The target is the cAMP-binding AadR/Crp/Fnr transcriptional regulator from Acidocella.

Target sequence: MSATMMLQKAGYETGMMPPGLMRPAFAEVQALLHFTADESILSEGDEAGWMYRLVSGMARGCKFMADGRRHIDAFYRPGDVFGFELGGEHQLSVEAVTACTLVKLRRPGLESGADAAQLCHYAMRSLAHAQAHAQLLGRCSAGQKLAAFLLEMSANQQGEVLELLMARHDIADYLGLTVETVSRTMAQLEKEGAVKLIAARRIRIVSRRGLAALCG

Starting minibinder sequence: GPLFLTKKEIRELKKLLYLASGYGDPRSKRALRDFVEKHPRGVRTYFANNLEAYREILELIGS

Computed backbone of the complex, before any changes:
């Protein structure tokens, strides 16, 4: 299974959602929560009393390693739910990438069949993404990783121009690369004609087929 | 002070290490130094199985 196929499978099968899971997720607490870029939303080890839905902006789920390195497990976009650990403590830290707003969600009682099924749906989507991400990290070259990342980030946009909401350090920590390797690999993709670097955070995807072939 | 860091303190230390070693700005290094000075035994225990990393941290915050 190609890295592109793995990432598509992990995150983007919305048409396969069972009818009972088409209603809005879990009861919301009324107030919006606001965060500025880089602000902590929740921390690994905190009591897992609430879940959250991202309303606007972008967030990242990450762990800090014992030696001070950071790993980013996921980027969250509007509509995504996080914080649904079944244990007593959160297993990831979540931080704002951009200014963002969230709502708190009450954790469902697992005795309710509909609420349990909806929680299972989000957990299974998260698991599928994590499995695909692990295969990308373990089996792919820097070029394949970056190509897959750009395809992932562009999946829900309409135009050729991709707006990257995160810094190169975030991309590096998501892909298990150095910042220097990300920059060098981006330049190589431009040299090969797959992308055009318009600005630091703006990239024209010249050939989606070319990027997909690199993943593959 | 206490011999061991709490889980919360370990989480804080990991992020402070990331900021000080990655970006390396004076504010991040000062924050790490303040943490080490507040929790000297706990930080030493944290690095008990990696004394080279401990020495690197002391060098980083001493500069």
């Amino acid at each position: 299974m190609s890295a592109t196929m793995m990432l598509q499978k992990a995150g983007y099968e919305t048409g396969m959602m069972p009818p009972g899971l088409m209603r809005p997720a879990f009861a919301e607490v009324q107030a919006l929560l606001h965060f500025t870029a880089d602000e902590s939303i929740l921390s690994e080890g905190d009591e897992a009393g609430w879940m959250y839905r991202l309303v606007s902006g972008m967030a990242r789920g990450c762990k800090f390693m014992a030696d001070g390195r950071r790993h980013i497990d996921a980027f969250y976009r509007p509509g995504d739910v996080f914080g649904f650990e079944l244990g007593g403590e959160h297993q990831l830290s979540v931080e704002a990438v951009t200014a963002c707003t969230l709502v708190k969600l009450r954790r469902p009682g697992l005795e309710s069949g509909a609420d349990a099924a909806q929680l299972c749906h989000y957990a299974m989507r998260s698991l599928a993404h994590a499995q695909a991400h692990a295969q990308l990290l373990g089996r792919c070259s820097a070029g394949q990783k970056l190509a897959a990342f750009l395809l992932e980030m562009s999946a829900n946009q309409q135009g050729e121009v991709l707006e990257l909401l995160m810094a190169r350090h975030d991309i590096a920590d998501y892909l298990g690369l150095t910042v220097e390797t990300v920059s060098r690999t981006m330049a190589q993709l431009e040299k090969e004609g797959a992308v055009k670097l318009i600005a630091a955070r703006r990239i024209r995807i010249v050939s989606r087929r070319g990027l997909a072939a690199l993943c593959g | 002070g206490p011999l061991f860091l709490t889980k919360k303190e370990i989480r804080e230390l990991k992020k402070l290490l990331y900021l000080a070693s990655g970006y390396g700005d004076p504010r991040s290094k000062r924050a790490l130094r303040d943490f080490v000075e507040k929790h000297p035994r706990g930080v030493r225990t944290y690095f008990a199985n990696n004394l080279e990393a401990y020495r690197e941290i002391l060098e980083l915050i001493g500069s």

All structures and binding effects here are predictions from computer-modelled interfaces, not measurements.

Do the predictions support taking the binder substitution Y18P into an affinity-maturation round?

Result: No; it is predicted to undermine binding. The starting design remains the reference, the best design so far, on which each mutant is built. Neither version docks reliably, so contacts cannot explain the drop. Position 18 lies in the binder's first helix, which proline, lacking a backbone NH, may distort.

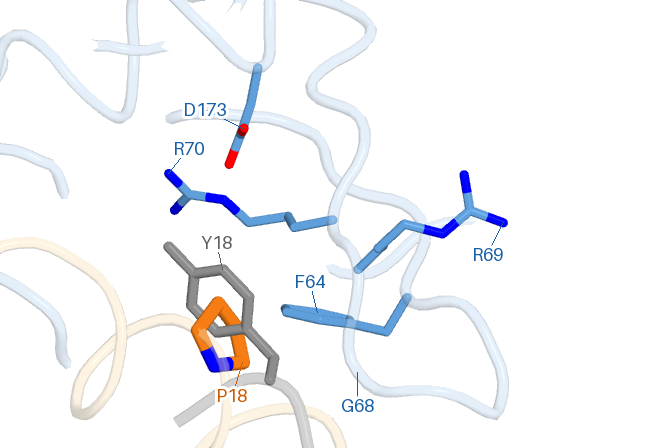
Y18P is shown with target Phe64, Arg69, Arg70 and Asp173, with the old side chain gray, the new one orange and target residues blue. These views use one predicted model apiece and draw its polar contacts as dashes; the text follows the consensus of the predictions, so the two can differ.

Assume K7R and R11N are introduced together. Is binding predicted to drop?

Result: No, it is predicted to stay about level, and neither substitution is kept. Both sit in the first helix, one preserving a positive charge and the other trading one for a short, neutral amide. The binder's placement is too uncertain to assign contacts to either.

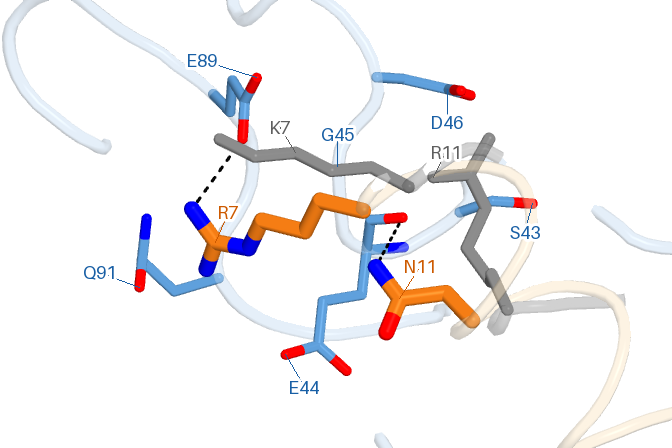
K7R and R11N are shown with target Ser43, Glu44, Asp46 and Glu89.

Up, down, or flat: predicted binding after K14A?

Result: Down, so the reference stands. Alanine suits the first helix but lacks lysine's reach and charge. Either loss might matter, though there is no dependable pose to check this against.

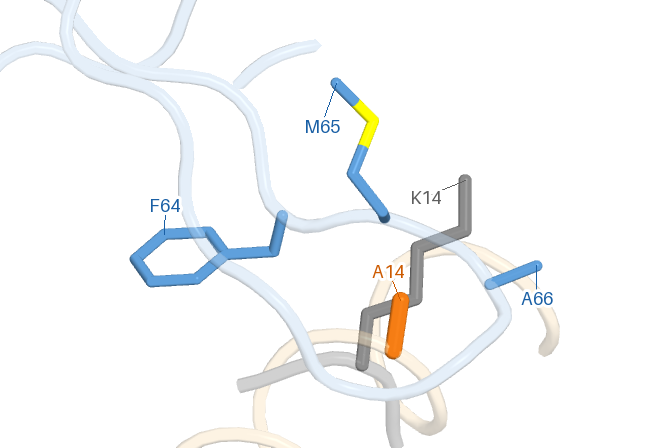
K14A is shown with target Phe64, Met65 and Ala66.

Is the mutant carrying K15V and Y23N predicted to strengthen or weaken binding?

Result: Neither; predicted binding stays about the same, and the pair is set aside. The first helix gives up a positive charge and an aromatic ring. Docking remains uncertain, and the two effects cannot be separated.

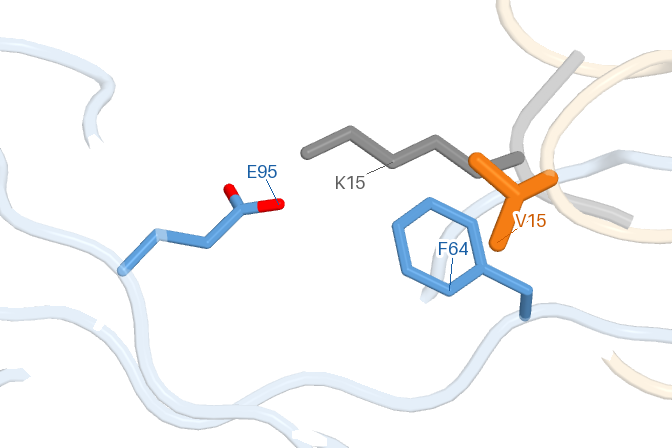
K15V is shown with target Phe64 and Glu95.

Should K14I go forward for affinity maturation?

Result: No; it lowers predicted binding. Again no trustworthy contacts are available. Since alanine also falls short at this first-helix position, a plausible inference is that a purely hydrophobic side chain cannot replace lysine's flexible stem and charged tip.

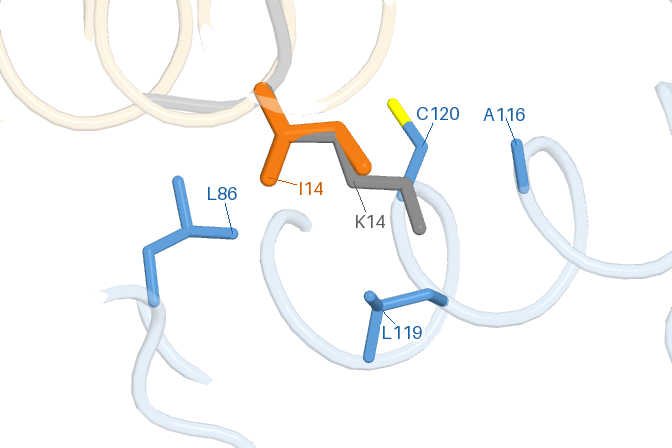
K14I is shown with target Leu86, Ala116, Leu119 and Cys120, with the old binder laid onto the new pose.

Suppose K15E is introduced. Is binding expected to fall?

Result: Yes, it is predicted to fall, so binder Lys15 stays. Uncharged valine is tolerated here, at least alongside Y23N, which suggests that adding a negative charge costs more than removing a positive one. The poses are too doubtful to confirm this.

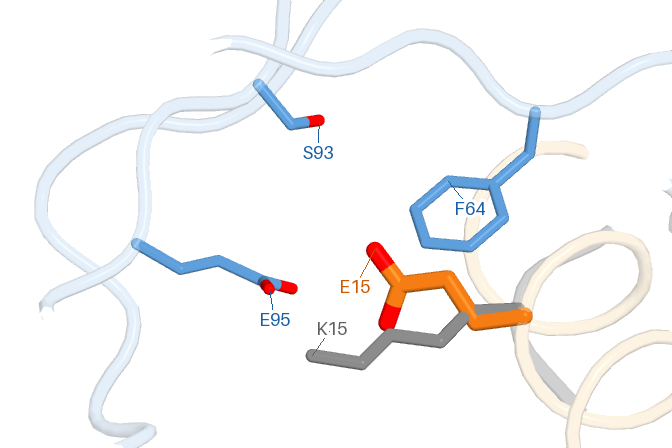
K15E is shown with target Phe64, Ser93 and Glu95.

Does modelled binding go up, go down or stay flat after Y46F?

Result: It stays roughly flat, leaving the reference unchanged. This third-helix substitution keeps the ring and removes the hydroxyl, which therefore seems dispensable, although neither version settles into a reliable pose.

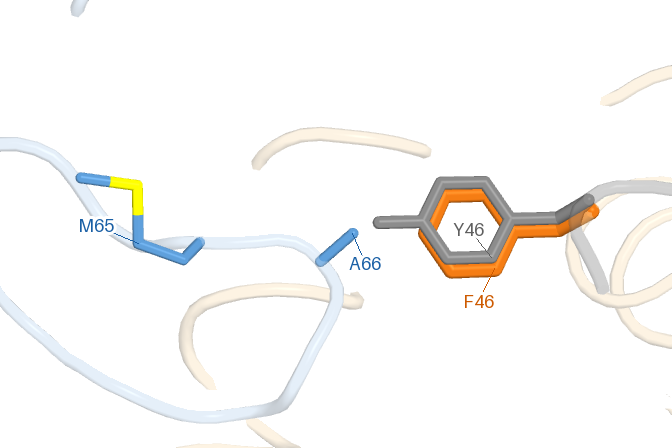
Y46F is shown with target Met65 and Ala66.

Is the Y23F mutant predicted to bind more strongly or more weakly?

Result: Neither; predicted binding is similar, and the substitution is not kept. In the mutant, Phe23 of the binder's first helix rests against target His169. The reference offers no reliable contacts for comparison.

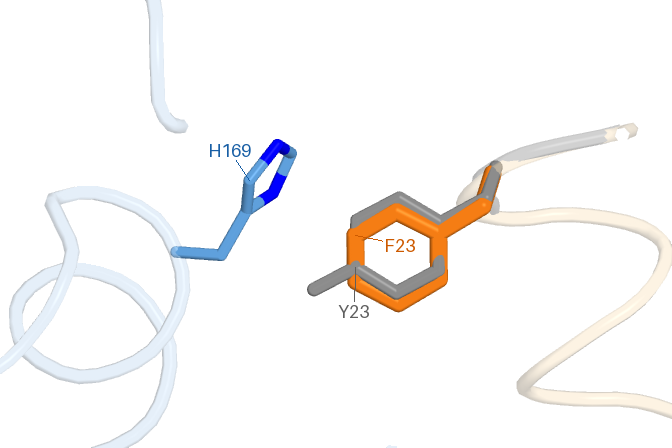
Y23F is shown with target His169.

Does F47Y belong in the affinity-maturation round?

Result: Yes; it is predicted to boost binding, and this mutant becomes the reference. With phenylalanine at this third-helix position, the binder has no clear placement. Its new Tyr47 lies against target Ala66 and hydrogen-bonds to that residue's backbone. The hydroxyl is the only chemical difference, so it probably helps anchor the binder on this target loop.

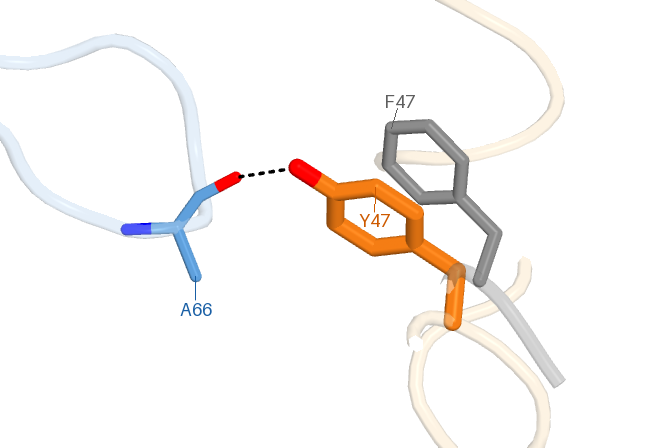
F47Y is shown with target Ala66.

Assume G22A is added. Is binding predicted to drop?

Result: No, it is predicted to rise, and G22A joins F47Y in the reference. Binder Gly22, in the first helix, has no consistent target contact, and Ala22 only grazes target His169. Elsewhere, binder Tyr18 gains a hydrogen bond to target Asp173, while binder Arg11 stops packing against target Glu44. Alanine favors helices more than glycine does, so the benefit may come from steadying the segment that carries Tyr18.

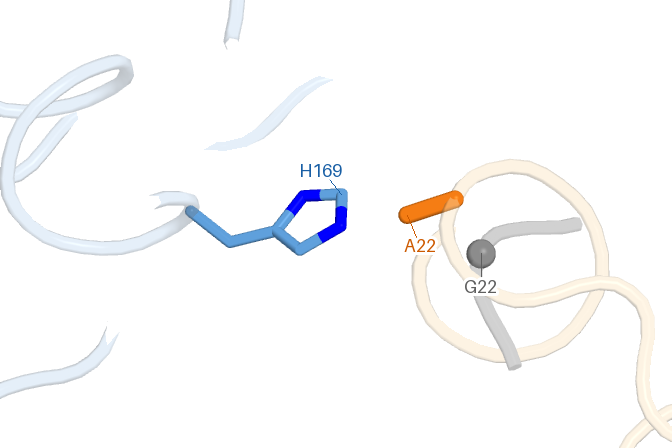
G22A is shown with target His169.

Up, down, or flat: computed binding after R11T plus L17F?

Result: Up by a large margin, and both enter the reference. In the first helix, Arg11 packs against target Ser43, forms a salt bridge with target Asp46 and hydrogen-bonds to the backbone of target Glu44. Thr11 retains only the backbone bond. Further along, binder Leu17 meets just Gly68 of the target, whereas Phe17 spreads across the loop formed by Ala66, Asp67 and Gly68. Binder Lys7 also gains packing against target Glu89.

A flat ring plausibly suits a loop whose small residues leave the backbone accessible. Because the substitutions arrive together, however, neither can be credited alone.

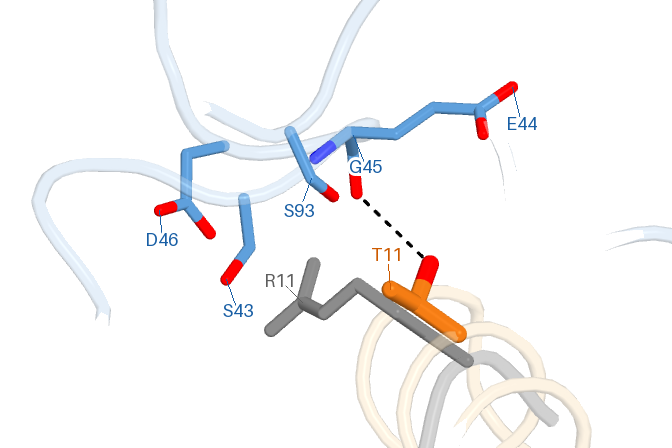
R11T is shown with target Ser43, Glu44 and Asp46.

On this updated reference, is Y23F predicted to strengthen or weaken binding?

Result: Neither; predicted binding hardly moves, so binder Tyr23 stays. Either ring leans on target His169, suggesting that the hydroxyl adds little. Packing between binder Lys7 and target Glu89 disappears without evident cost.

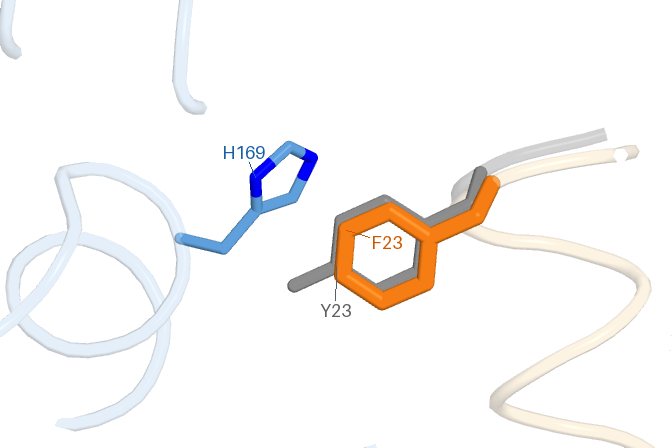
Y23F is shown with target His169.

Should Y47V be carried into affinity maturation?

Result: No; predicted binding falls sharply, and the reference holds. Binder Tyr47 both packs against target Ala66 and bonds to its backbone, while Val47 makes no lasting target contact, presumably because it is short and has no hydroxyl. Binder Lys14 also loses its hydrogen bond to the backbone of target Phe64. A new salt bridge from binder Lys8 to target Asp46 does not appear to compensate.

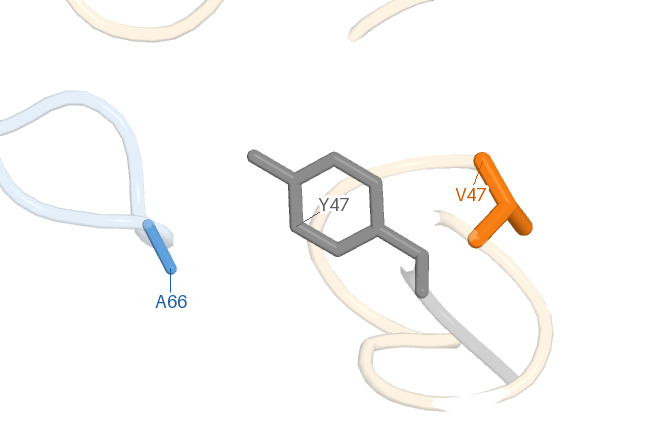
Y47V is shown with target Ala66.

Suppose Y18Q and A22H are both introduced. Is binding predicted to drop?

Result: Yes, it is predicted to drop steeply, and neither first-helix substitution is kept. Binder Tyr18 packs against target Phe64, Arg69 and Arg70 and hydrogen-bonds to target Arg70 and Asp173. Gln18 keeps those packing partners and adds target Gly68, but loses the hydrogen bonds.

Binder His22 presses on target His169, which Ala22 only brushes, while binder Tyr23 loses its contact there. Binder Lys7 stops packing against target Glu89, and binder Lys8 gains a salt bridge to target Asp46. Lost hydrogen bonds, crowding at position 22, or both could explain the drop.

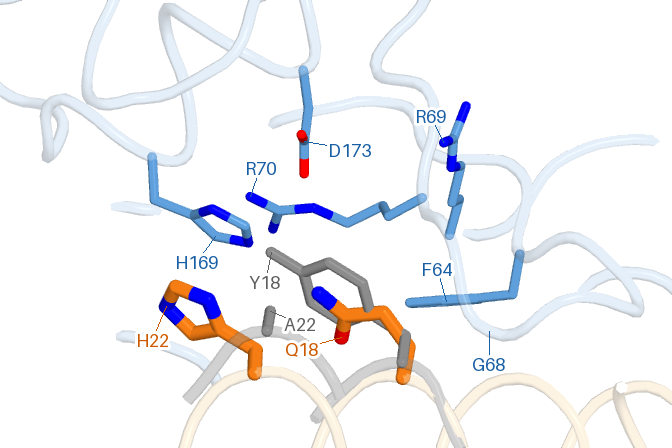
Y18Q and A22H are shown with target Phe64, Arg69, Arg70, His169 and Asp173.

Is predicted binding up, down, or flat after K14G?

Result: Down, so the reference is retained. Binder Lys14 lies along target Phe64, Met65 and Ala66 and hydrogen-bonds to the Phe64 backbone. Gly14 scarcely reaches Phe64 and Met65, and binder Lys7 loses its packing against target Glu89. Glycine may loosen the helix, but alanine and isoleucine also lower predicted binding in the starting design. The likelier common cause is the loss of a long side chain that can both pack and donate a hydrogen bond.

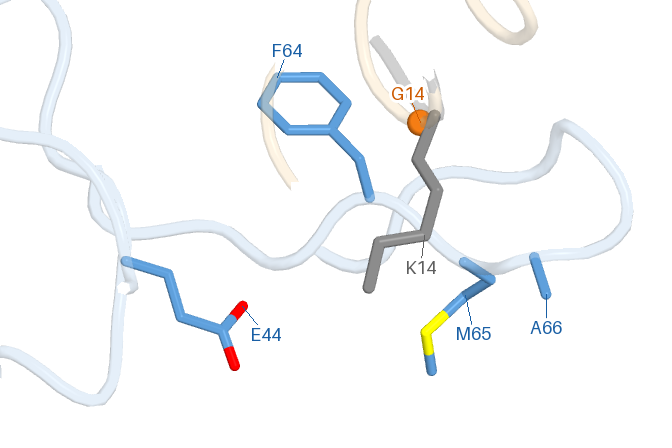
K14G is shown with target Glu44, Phe64, Met65 and Ala66.

The best design overall carries R11T, L17F, G22A and F47Y. It is predicted to bind far better than the starting design, and its interface is modelled with confidence.

Final sequence: GPLFLTKKEITELKKLFYLASAYGDPRSKRALRDFVEKHPRGVRTYYANNLEAYREILELIGS

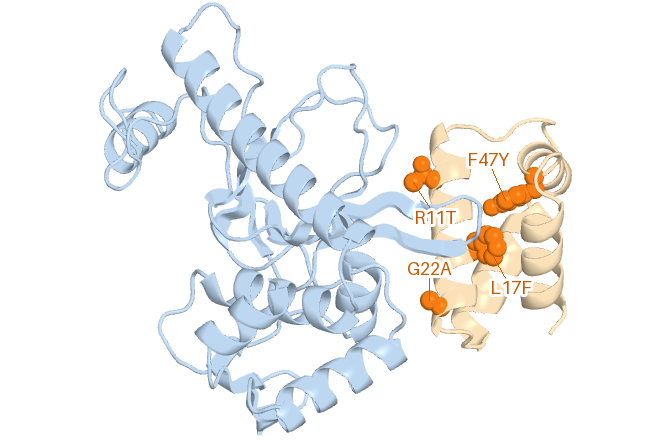
The whole final complex is shown with the target pale blue, the binder pale orange and the side chains changed by R11T, L17F, G22A and F47Y as orange spheres.

For this target, the predictions favor a binder that covers the stretch from Phe64 to Arg70 with side chains that both pack and form hydrogen bonds. The clearest cases are binder Lys14 along target Phe64 and binder Tyr47 on target Ala66. Binder Tyr18, linking target Arg70 and Asp173, appears to serve similarly. The predictions also favor small, helix-forming Ala22 in the binder, and its Thr11 and Phe17 as a pair, reaching the target's Glu44 backbone and Ala66 to Gly68 loop respectively.

Around this core, rings at binder positions 23 and 46 meet target His169 and Ala66 respectively, with tyrosine and phenylalanine faring alike. Binder Lys7 forms a salt bridge with target Glu89, and binder Lys15 with target Glu95, which might repel a glutamate in its place. The predictions argue against that charge reversal, proline at 18, alanine, isoleucine or glycine at 14, phenylalanine or valine at 47, and glutamine at 18 combined with histidine at 22.